# Mutating a nanobody against the KH domain of Era

The target is the KH type-2 domain of the GTPase Era from Dinoroseobacter shibae.

Target sequence: LHQELPYQLTVETENWEERKDGSVRIDQVVYVMRDGHKGILLGHKGETAKAVSKAAREELVEFLGRKVHLFLQVKVRP

Starting nanobody, numbered sequentially along the chain: QVQLVESGGGLVQAGGSLRLSCVVSGSPLFILSMGWYRQAPGKQRELVAAIFYNGITDYVDSVKGRFTISKDNAKKTVYLQMNSLKPEDTADYFCNLTSLLGPRNNVWGQGTQVTVSS

This is the structural model for those sequences.
Amino acid sequence: LHQELPYQLTVETENWEERKDGSVRIDQVVYVMRDGHKGILLGHKGETAKAVSKAAREELVEFLGRKVHLFLQVKVRP
Amino acid sequence: QVQLVESGGGLVQAGGSLRLSCVVSGSPLFILSMGWYRQAPGKQRELVAAIFYNGITDYVDSVKGRFTISKDNAKKTVYLQMNSLKPEDTADYFCNLTSLLGPRNNVWGQGTQVTVSS
Repeated sequence: LHQELPYQLTVETENWEERKDGSVRIDQVVYVMRDGHKGILLGHKGETAKAVSKAAREELVEFLGRKVHLFLQVKVRP
Repeated sequence: QVQLVESGGGLVQAGGSLRLSCVVSGSPLFILSMGWYRQAPGKQRELVAAIFYNGITDYVDSVKGRFTISKDNAKKTVYLQMNSLKPEDTADYFCNLTSLLGPRNNVWGQGTQVTVSS
């Protein structure tokens, strides 16, 4: 009997919208398998998640050469 | 495009130490976490250690105090320092990377074998 391996994190892109002004909207969910990992990614009052979103957006802007609107959620996978 | 290459495995006596390395090549857009997993013959692959974007680490209970995960961003390398090795640590060790963006969000390496003799 074989069971799937538990991943600590998975990422799903729920939306990738190229807007008429040349900017891109990206909606992503980070799924964690354990509540402890959610706390690590969110941080105190969401500070870590905000920092991750900001840094990731800045990297995307540099990589794509376009304005980016990045929306990130963290959820525990049921 | 993004690839992980593990090294540092081998045969070691119980009580000994090994340091595994996982080198990231290619251009992951944003690394959320990296981790080490292991799989012994006939067993399921299990998480051993993880290091997250903010530098926080987590370990499975059986390796706490003996194993240390760390990273060197300049070398794009993640390490697993394994001390006080036991025969039960014998397994293939795999590096995993979770990136926020890119063509593939989870990437696995090919693995490196660790054998601990009693």

All structures and binding outcomes here are computed predictions, and none has been measured.

## T98L

The nanobody's Thr98, in CDR3, packs against the target's Leu9. With T98L, predicted binding weakens sharply, and we keep the starting design. The variant has no reliable pose, so its contacts cannot tell us why.

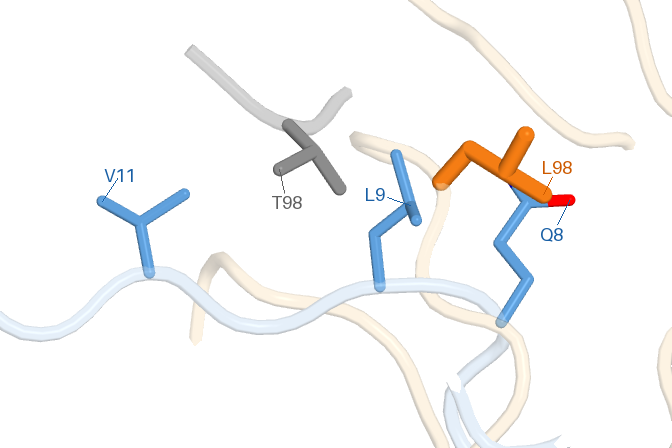
T98L overlaid on the earlier pose, with the old side chain gray, the new one orange and target Gln8, Leu9 and Val11 blue. Here and below, any dashes link polar atoms that lie close in one sampled model; the description keeps to bonds found in a majority of the models.

## F30N and N105K

Phe30 in CDR1 lies on the target's helical residues Val52, Ala55, Ala56 and Glu59, while Asn105 in CDR3 touches target Val11. Relative to the starting design, the pair is predicted to strongly disfavor complex formation and is dropped. Again no dependable pose emerges. Losing the aromatic ring may be costly, but we cannot separate the two mutations.

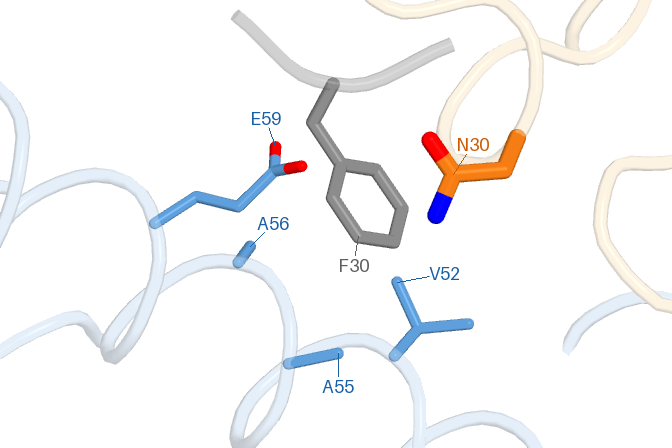
F30N overlaid on the earlier pose, beside target Val52, Ala55, Ala56 and Glu59.

## S33F

Ser33 in CDR1 only grazes target Leu9. S33F yields a binder predicted to grip more firmly, and it becomes the best design so far. The ring packs on target Leu9, Thr10 and Val30, and the nanobody's framework residues Tyr37 and Leu47 gain contacts nearby. Phenylalanine probably fills hydrophobic space that serine left open.

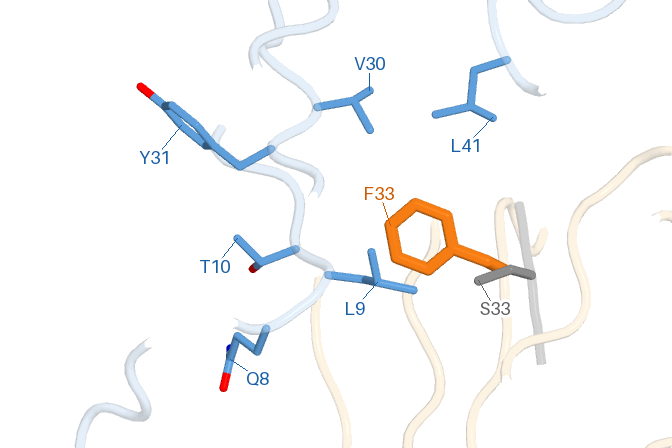
S33F beside target Leu9, Thr10 and Val30.

## L32M and Y53F

Leu32 in CDR1 contacts target Val30 and Leu41, and Tyr53 in CDR2 contacts target Val52. Carrying both mutations, the binder is expected to bind about as before, so neither is kept. Met32 shifts to Val52, while Phe53 touches target Leu41, Thr48 and Val52. The pair seems to trade one hydrophobic arrangement for another.

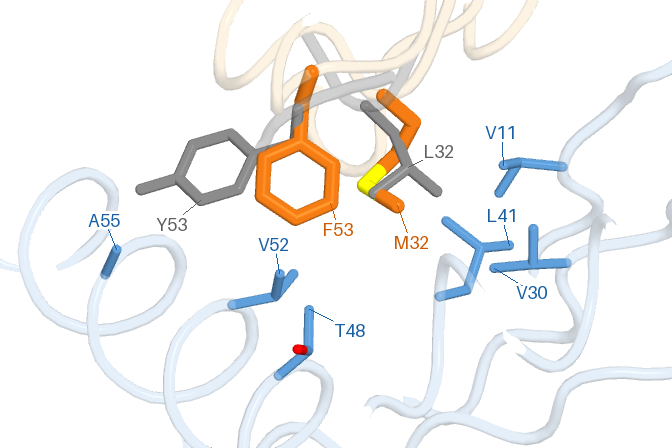
L32M and Y53F among target Val30, Leu41, Thr48 and Val52.

## L101I

Leu101 in CDR3 rests on target Leu60. With L101I, predicted binding holds steady, and leucine stays. Isoleucine keeps that contact and adds target Glu59, but moving the branch point evidently offers little.

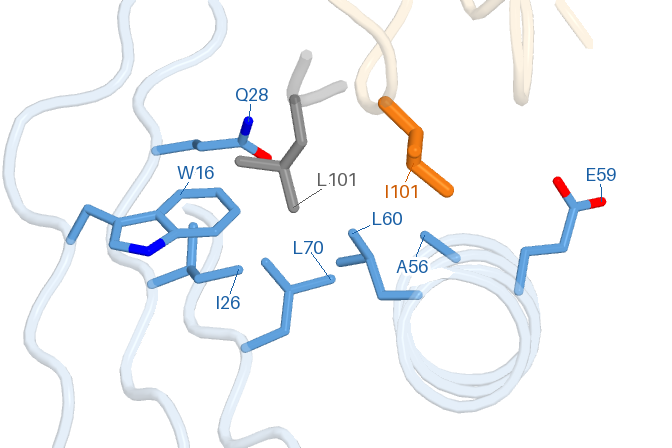
L101I near target Glu59 and Leu60.

## D58L

Asp58 in CDR2 forms a salt bridge with target Arg34 and a hydrogen bond with target His37. Relative to the best design so far, D58L is predicted to disfavor complex formation and is set aside. Leucine packs on target His37 and Ile40, which apparently cannot repay the lost polar interactions.

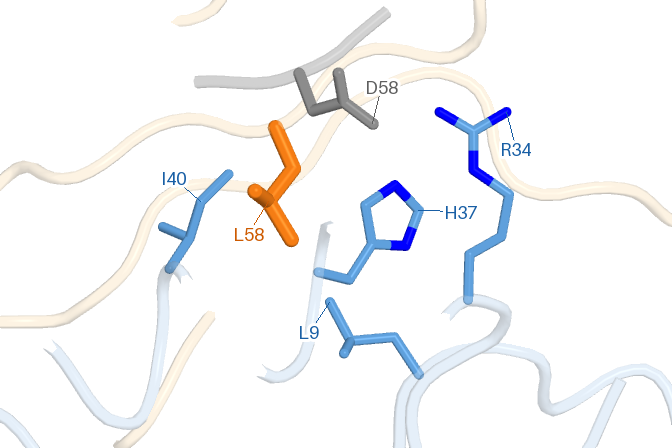
D58L beside target Arg34, His37 and Ile40.

## L101F

We return to Leu101 and its contact with target Leu60. L101F yields a binder with a firmer predicted grip, and it joins S33F in the best design so far. The ring reaches target Gln28, Ala56, Leu60 and Leu70, plausibly filling a recess between helix and sheet better than leucine or isoleucine. The gain comes even though the nanobody's Phe33 loses touch with target Thr10 and Val30.

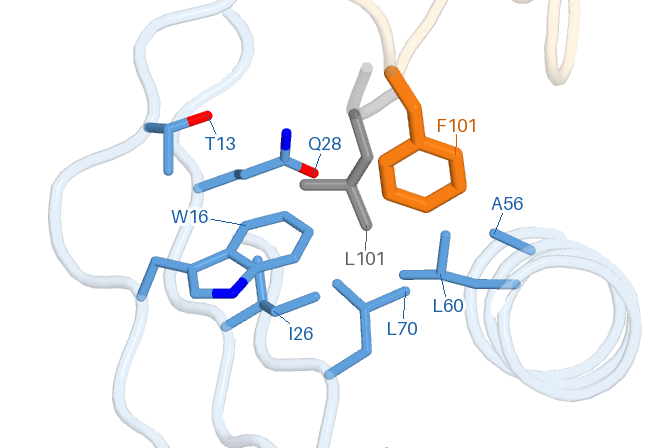
L101F among target Gln28, Ala56, Leu60 and Leu70.

## F30H

Phe30 still covers target Val52, Ala55, Ala56 and Glu59. Given histidine here, the binder is expected to bind far less readily, so phenylalanine stays. His30 keeps much of the packing and adds hydrogen bonds to Glu59 and the Val52 backbone. These probably fail to cover the cost of burying a polar ring on a mostly nonpolar helix face, which would also fit the earlier variant containing Asn30.

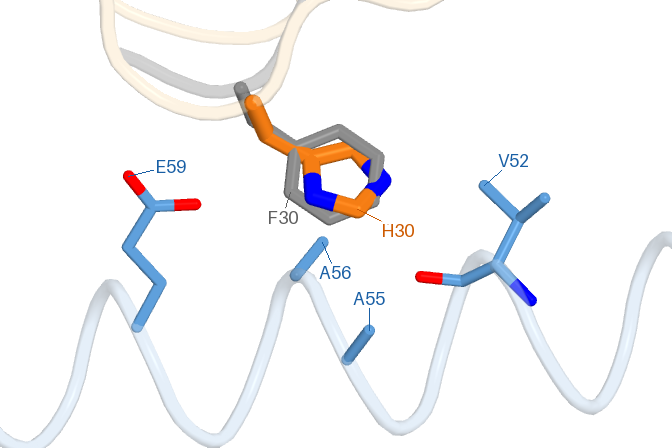
F30H against target Val52, Ala55, Ala56 and Glu59.

## L32F

Leu32 now packs on target Val30. With L32F, predicted binding weakens greatly, and the mutation is discarded. The ring touches target Leu9, Leu41 and Val52, but the nanobody's Phe52 loses target His37, and its Asn54 loses a hydrogen bond to the target's Ile40 backbone. A rigid ring may disturb CDR2 where flexible methionine, tried alongside Y53F, could be accommodated.

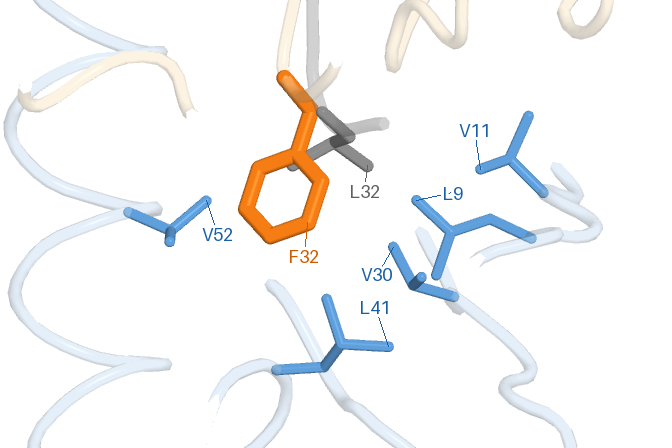
L32F among target Leu9, Val30, Leu41 and Val52.

## L29W

Leu29 in CDR1 contacts target Glu59 and Phe63. Relative to the best design so far, L29W strongly disfavors the modelled complex and is dropped. Tryptophan packs on target Leu60 and Phe63, and the nanobody's Asn54 again loses its hydrogen bond. The bulky indole may shift how the whole binder sits.

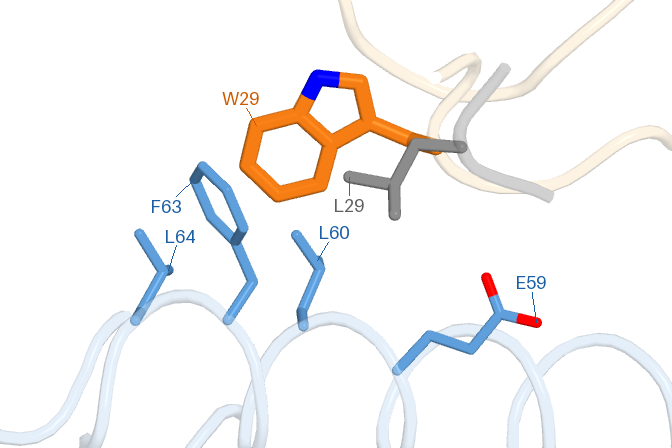
L29W beside target Glu59, Leu60 and Phe63.

## D58T and Y59K

Asp58 pairs with target Arg34 and His37, while its CDR2 neighbor Tyr59 has no consistent target contact. Together the mutations yield a binder predicted to grip less firmly, and neither is kept. Thr58 merely brushes target His37 and Ile40, and Lys59 finds no steady partner. The lost salt bridge is the likely cause, though lysine may contribute.

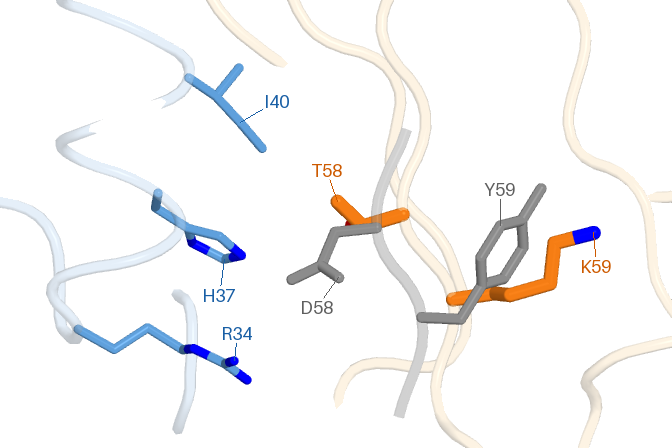
D58T and Y59K, with target Arg34, His37 and Ile40.

## D58E

This mutation lengthens the acidic side chain that engages target Arg34 and His37. The binder probably binds less readily, though the prediction is uncertain, and aspartate stays. Glu58 preserves both interactions, while the nanobody's Leu100 loses target Val11. The local contacts offer no clear explanation.

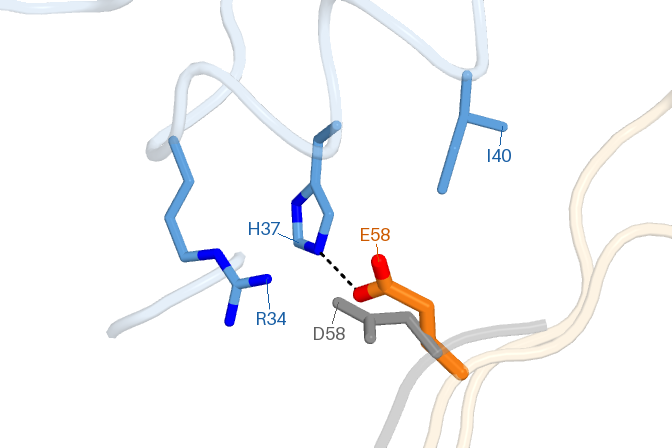
D58E beside target Arg34 and His37.

## L100W

Leu100 in CDR3 packs on target Val11, Gln28 and Leu72, and its backbone hydrogen-bonds to Gln28. With L100W, predicted binding falls steeply, so leucine remains. Tryptophan keeps the hydrogen bond and Leu72, but leaves Val11 for target Val30, Val52 and Ala56. The nanobody's Phe30 loses Ala56, suggesting that the indole crowds space CDR1 already uses.

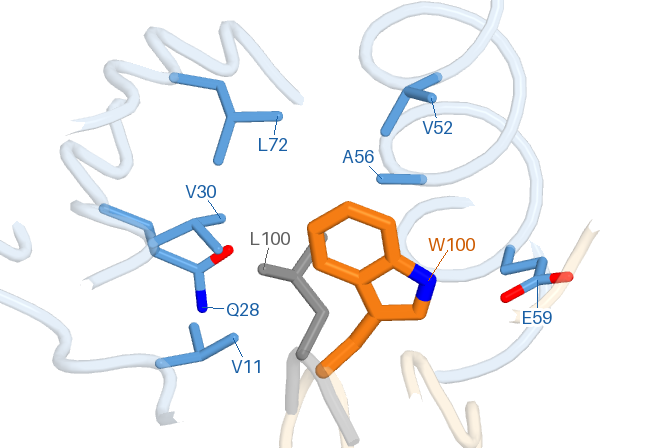
L100W among target Val11, Gln28, Val30, Val52, Ala56 and Leu72.

## F101Y

Phe101 sits among target Gln28, Ala56, Leu60 and Leu70. Relative to the best design so far, F101Y is predicted to disfavor complex formation and is not kept. Tyrosine hydrogen-bonds to the Ala56 backbone but no longer packs on Gln28 or Leu70. Accommodating the hydroxyl probably moves the ring out of its best position.

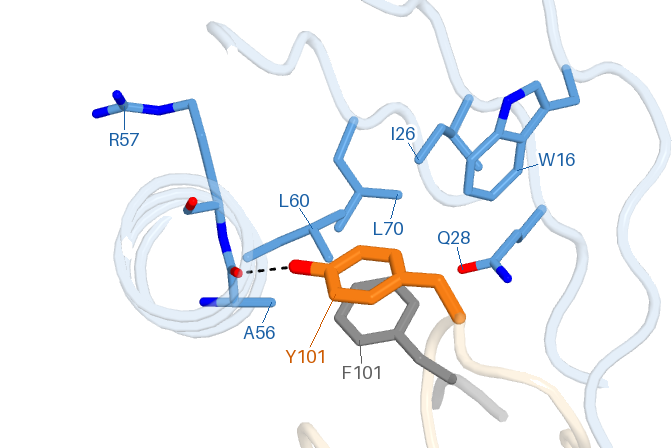
F101Y among target Gln28, Ala56, Leu60 and Leu70.

## D58W and F101V

This variant replaces both Asp58, partner of target Arg34 and His37, and Phe101, in the recess by target Leu60. It yields a binder with a much weaker predicted grip and is dropped. Trp58 lies on target Arg34, His37 and Ile40 without the polar bonds, and Val101 reaches only Leu60. Both losses could matter, but their shares are unknown.

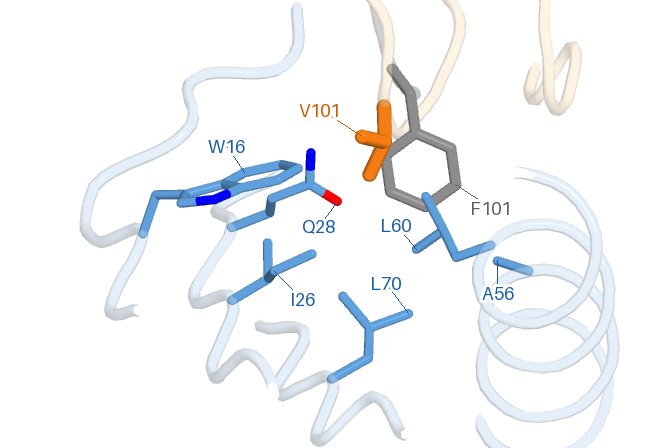
F101V near target Gln28, Ala56, Leu60 and Leu70.

## D58F

Here Asp58 alone is replaced, again at target Arg34 and His37. The binder is expected to bind far less readily, and aspartate stays. Phe58 makes no lasting target contact, and the nanobody's Phe52 loses His37. The ring seems to give up the charge pairing for nothing in return.

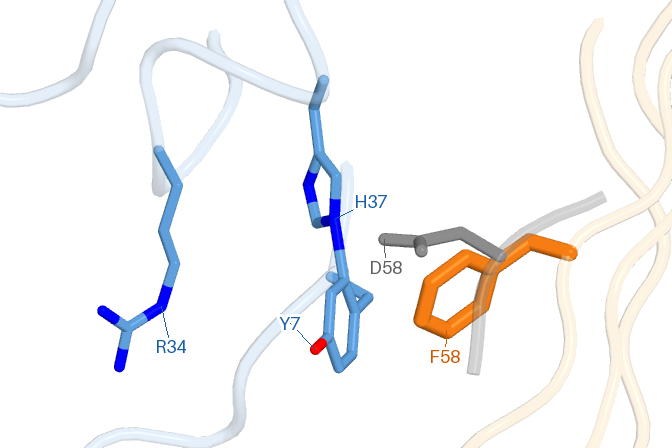
D58F with target Tyr7, Arg34 and His37.

## F52L

The nanobody's Phe52, in CDR2, spans target Leu9, His37, Ile40 and Leu41. With F52L, predicted binding weakens, so phenylalanine is retained. Leucine reaches only Leu41, and the nanobody's Asn54 and Ile56 also lose their hold on Ile40. The broad ring probably helps seat the entire loop.

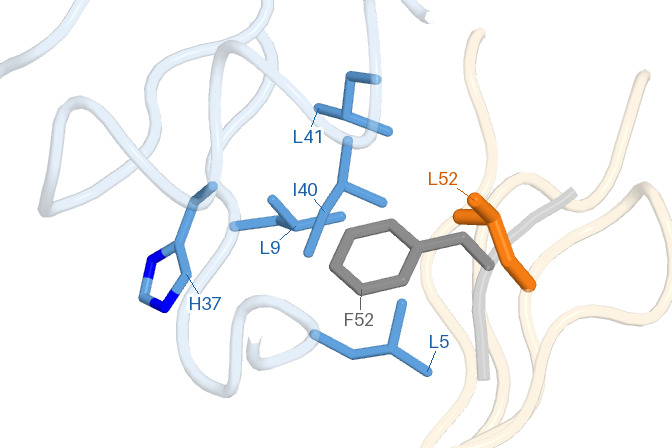
F52L among target Leu9, His37, Ile40 and Leu41.

## N54L and T98L

Asn54 in CDR2 hydrogen-bonds to the target's Ile40 backbone and touches target Thr48. Thr98 packs on target Leu9 and hydrogen-bonds to its backbone. Relative to the best design so far, the pair is predicted to favor complex formation, and both are kept. Leu54 retains Thr48, while Leu98 spreads over target Leu9, Thr10 and Val11, so hydrophobic burial may outweigh the lost hydrogen bonds.

T98L alone fared very poorly in the starting design, so its effect appears to depend on context. We cannot say whether Phe33, Phe101 or Leu54 makes the difference, or which new leucine drives the gain.

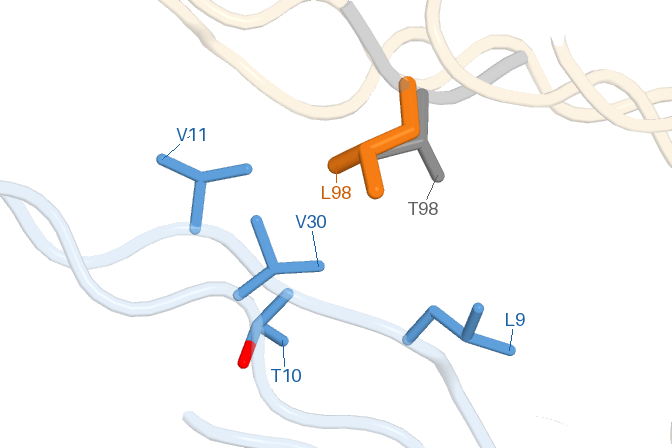
T98L beside target Leu9, Thr10, Val11 and Val30.

## The final design

The best design overall carries S33F, N54L, T98L and L101F. It is predicted to bind far better than the starting nanobody, with a confidently modelled interface.

Final sequence: QVQLVESGGGLVQAGGSLRLSCVVSGSPLFILFMGWYRQAPGKQRELVAAIFYLGITDYVDSVKGRFTISKDNAKKTVYLQMNSLKPEDTADYFCNLLSLFGPRNNVWGQGTQVTVSS

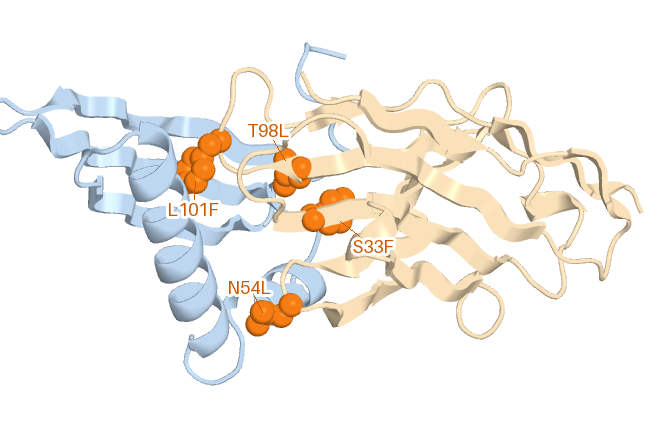
The final complex, with the target pale blue, the binder pale orange and the side chains that differ from the start as orange spheres.

## What this target wants from a binder

The predictions favor hydrophobic side chains of well-matched size. Phenylalanine suits binder position 30 on the target's Val52 to Glu59 helix face, 33 against target Leu9, 52 over target His37, Ile40 and Leu41, and 101 between target Leu60 and Leu70. Leucine suits binder positions 29, 32 and 100 and, as a pair in this background, 54 and 98. The clear polar preference is aspartate at binder position 58, facing target Arg34 and His37.

The predictions argue against removing that charge, putting large aromatics at 29, 32 or 100, shrinking the side chain at 52, or using more polar rings at 30 and 101. On this surface, an added hydrogen bond does not appear to compensate for a poorer hydrophobic fit.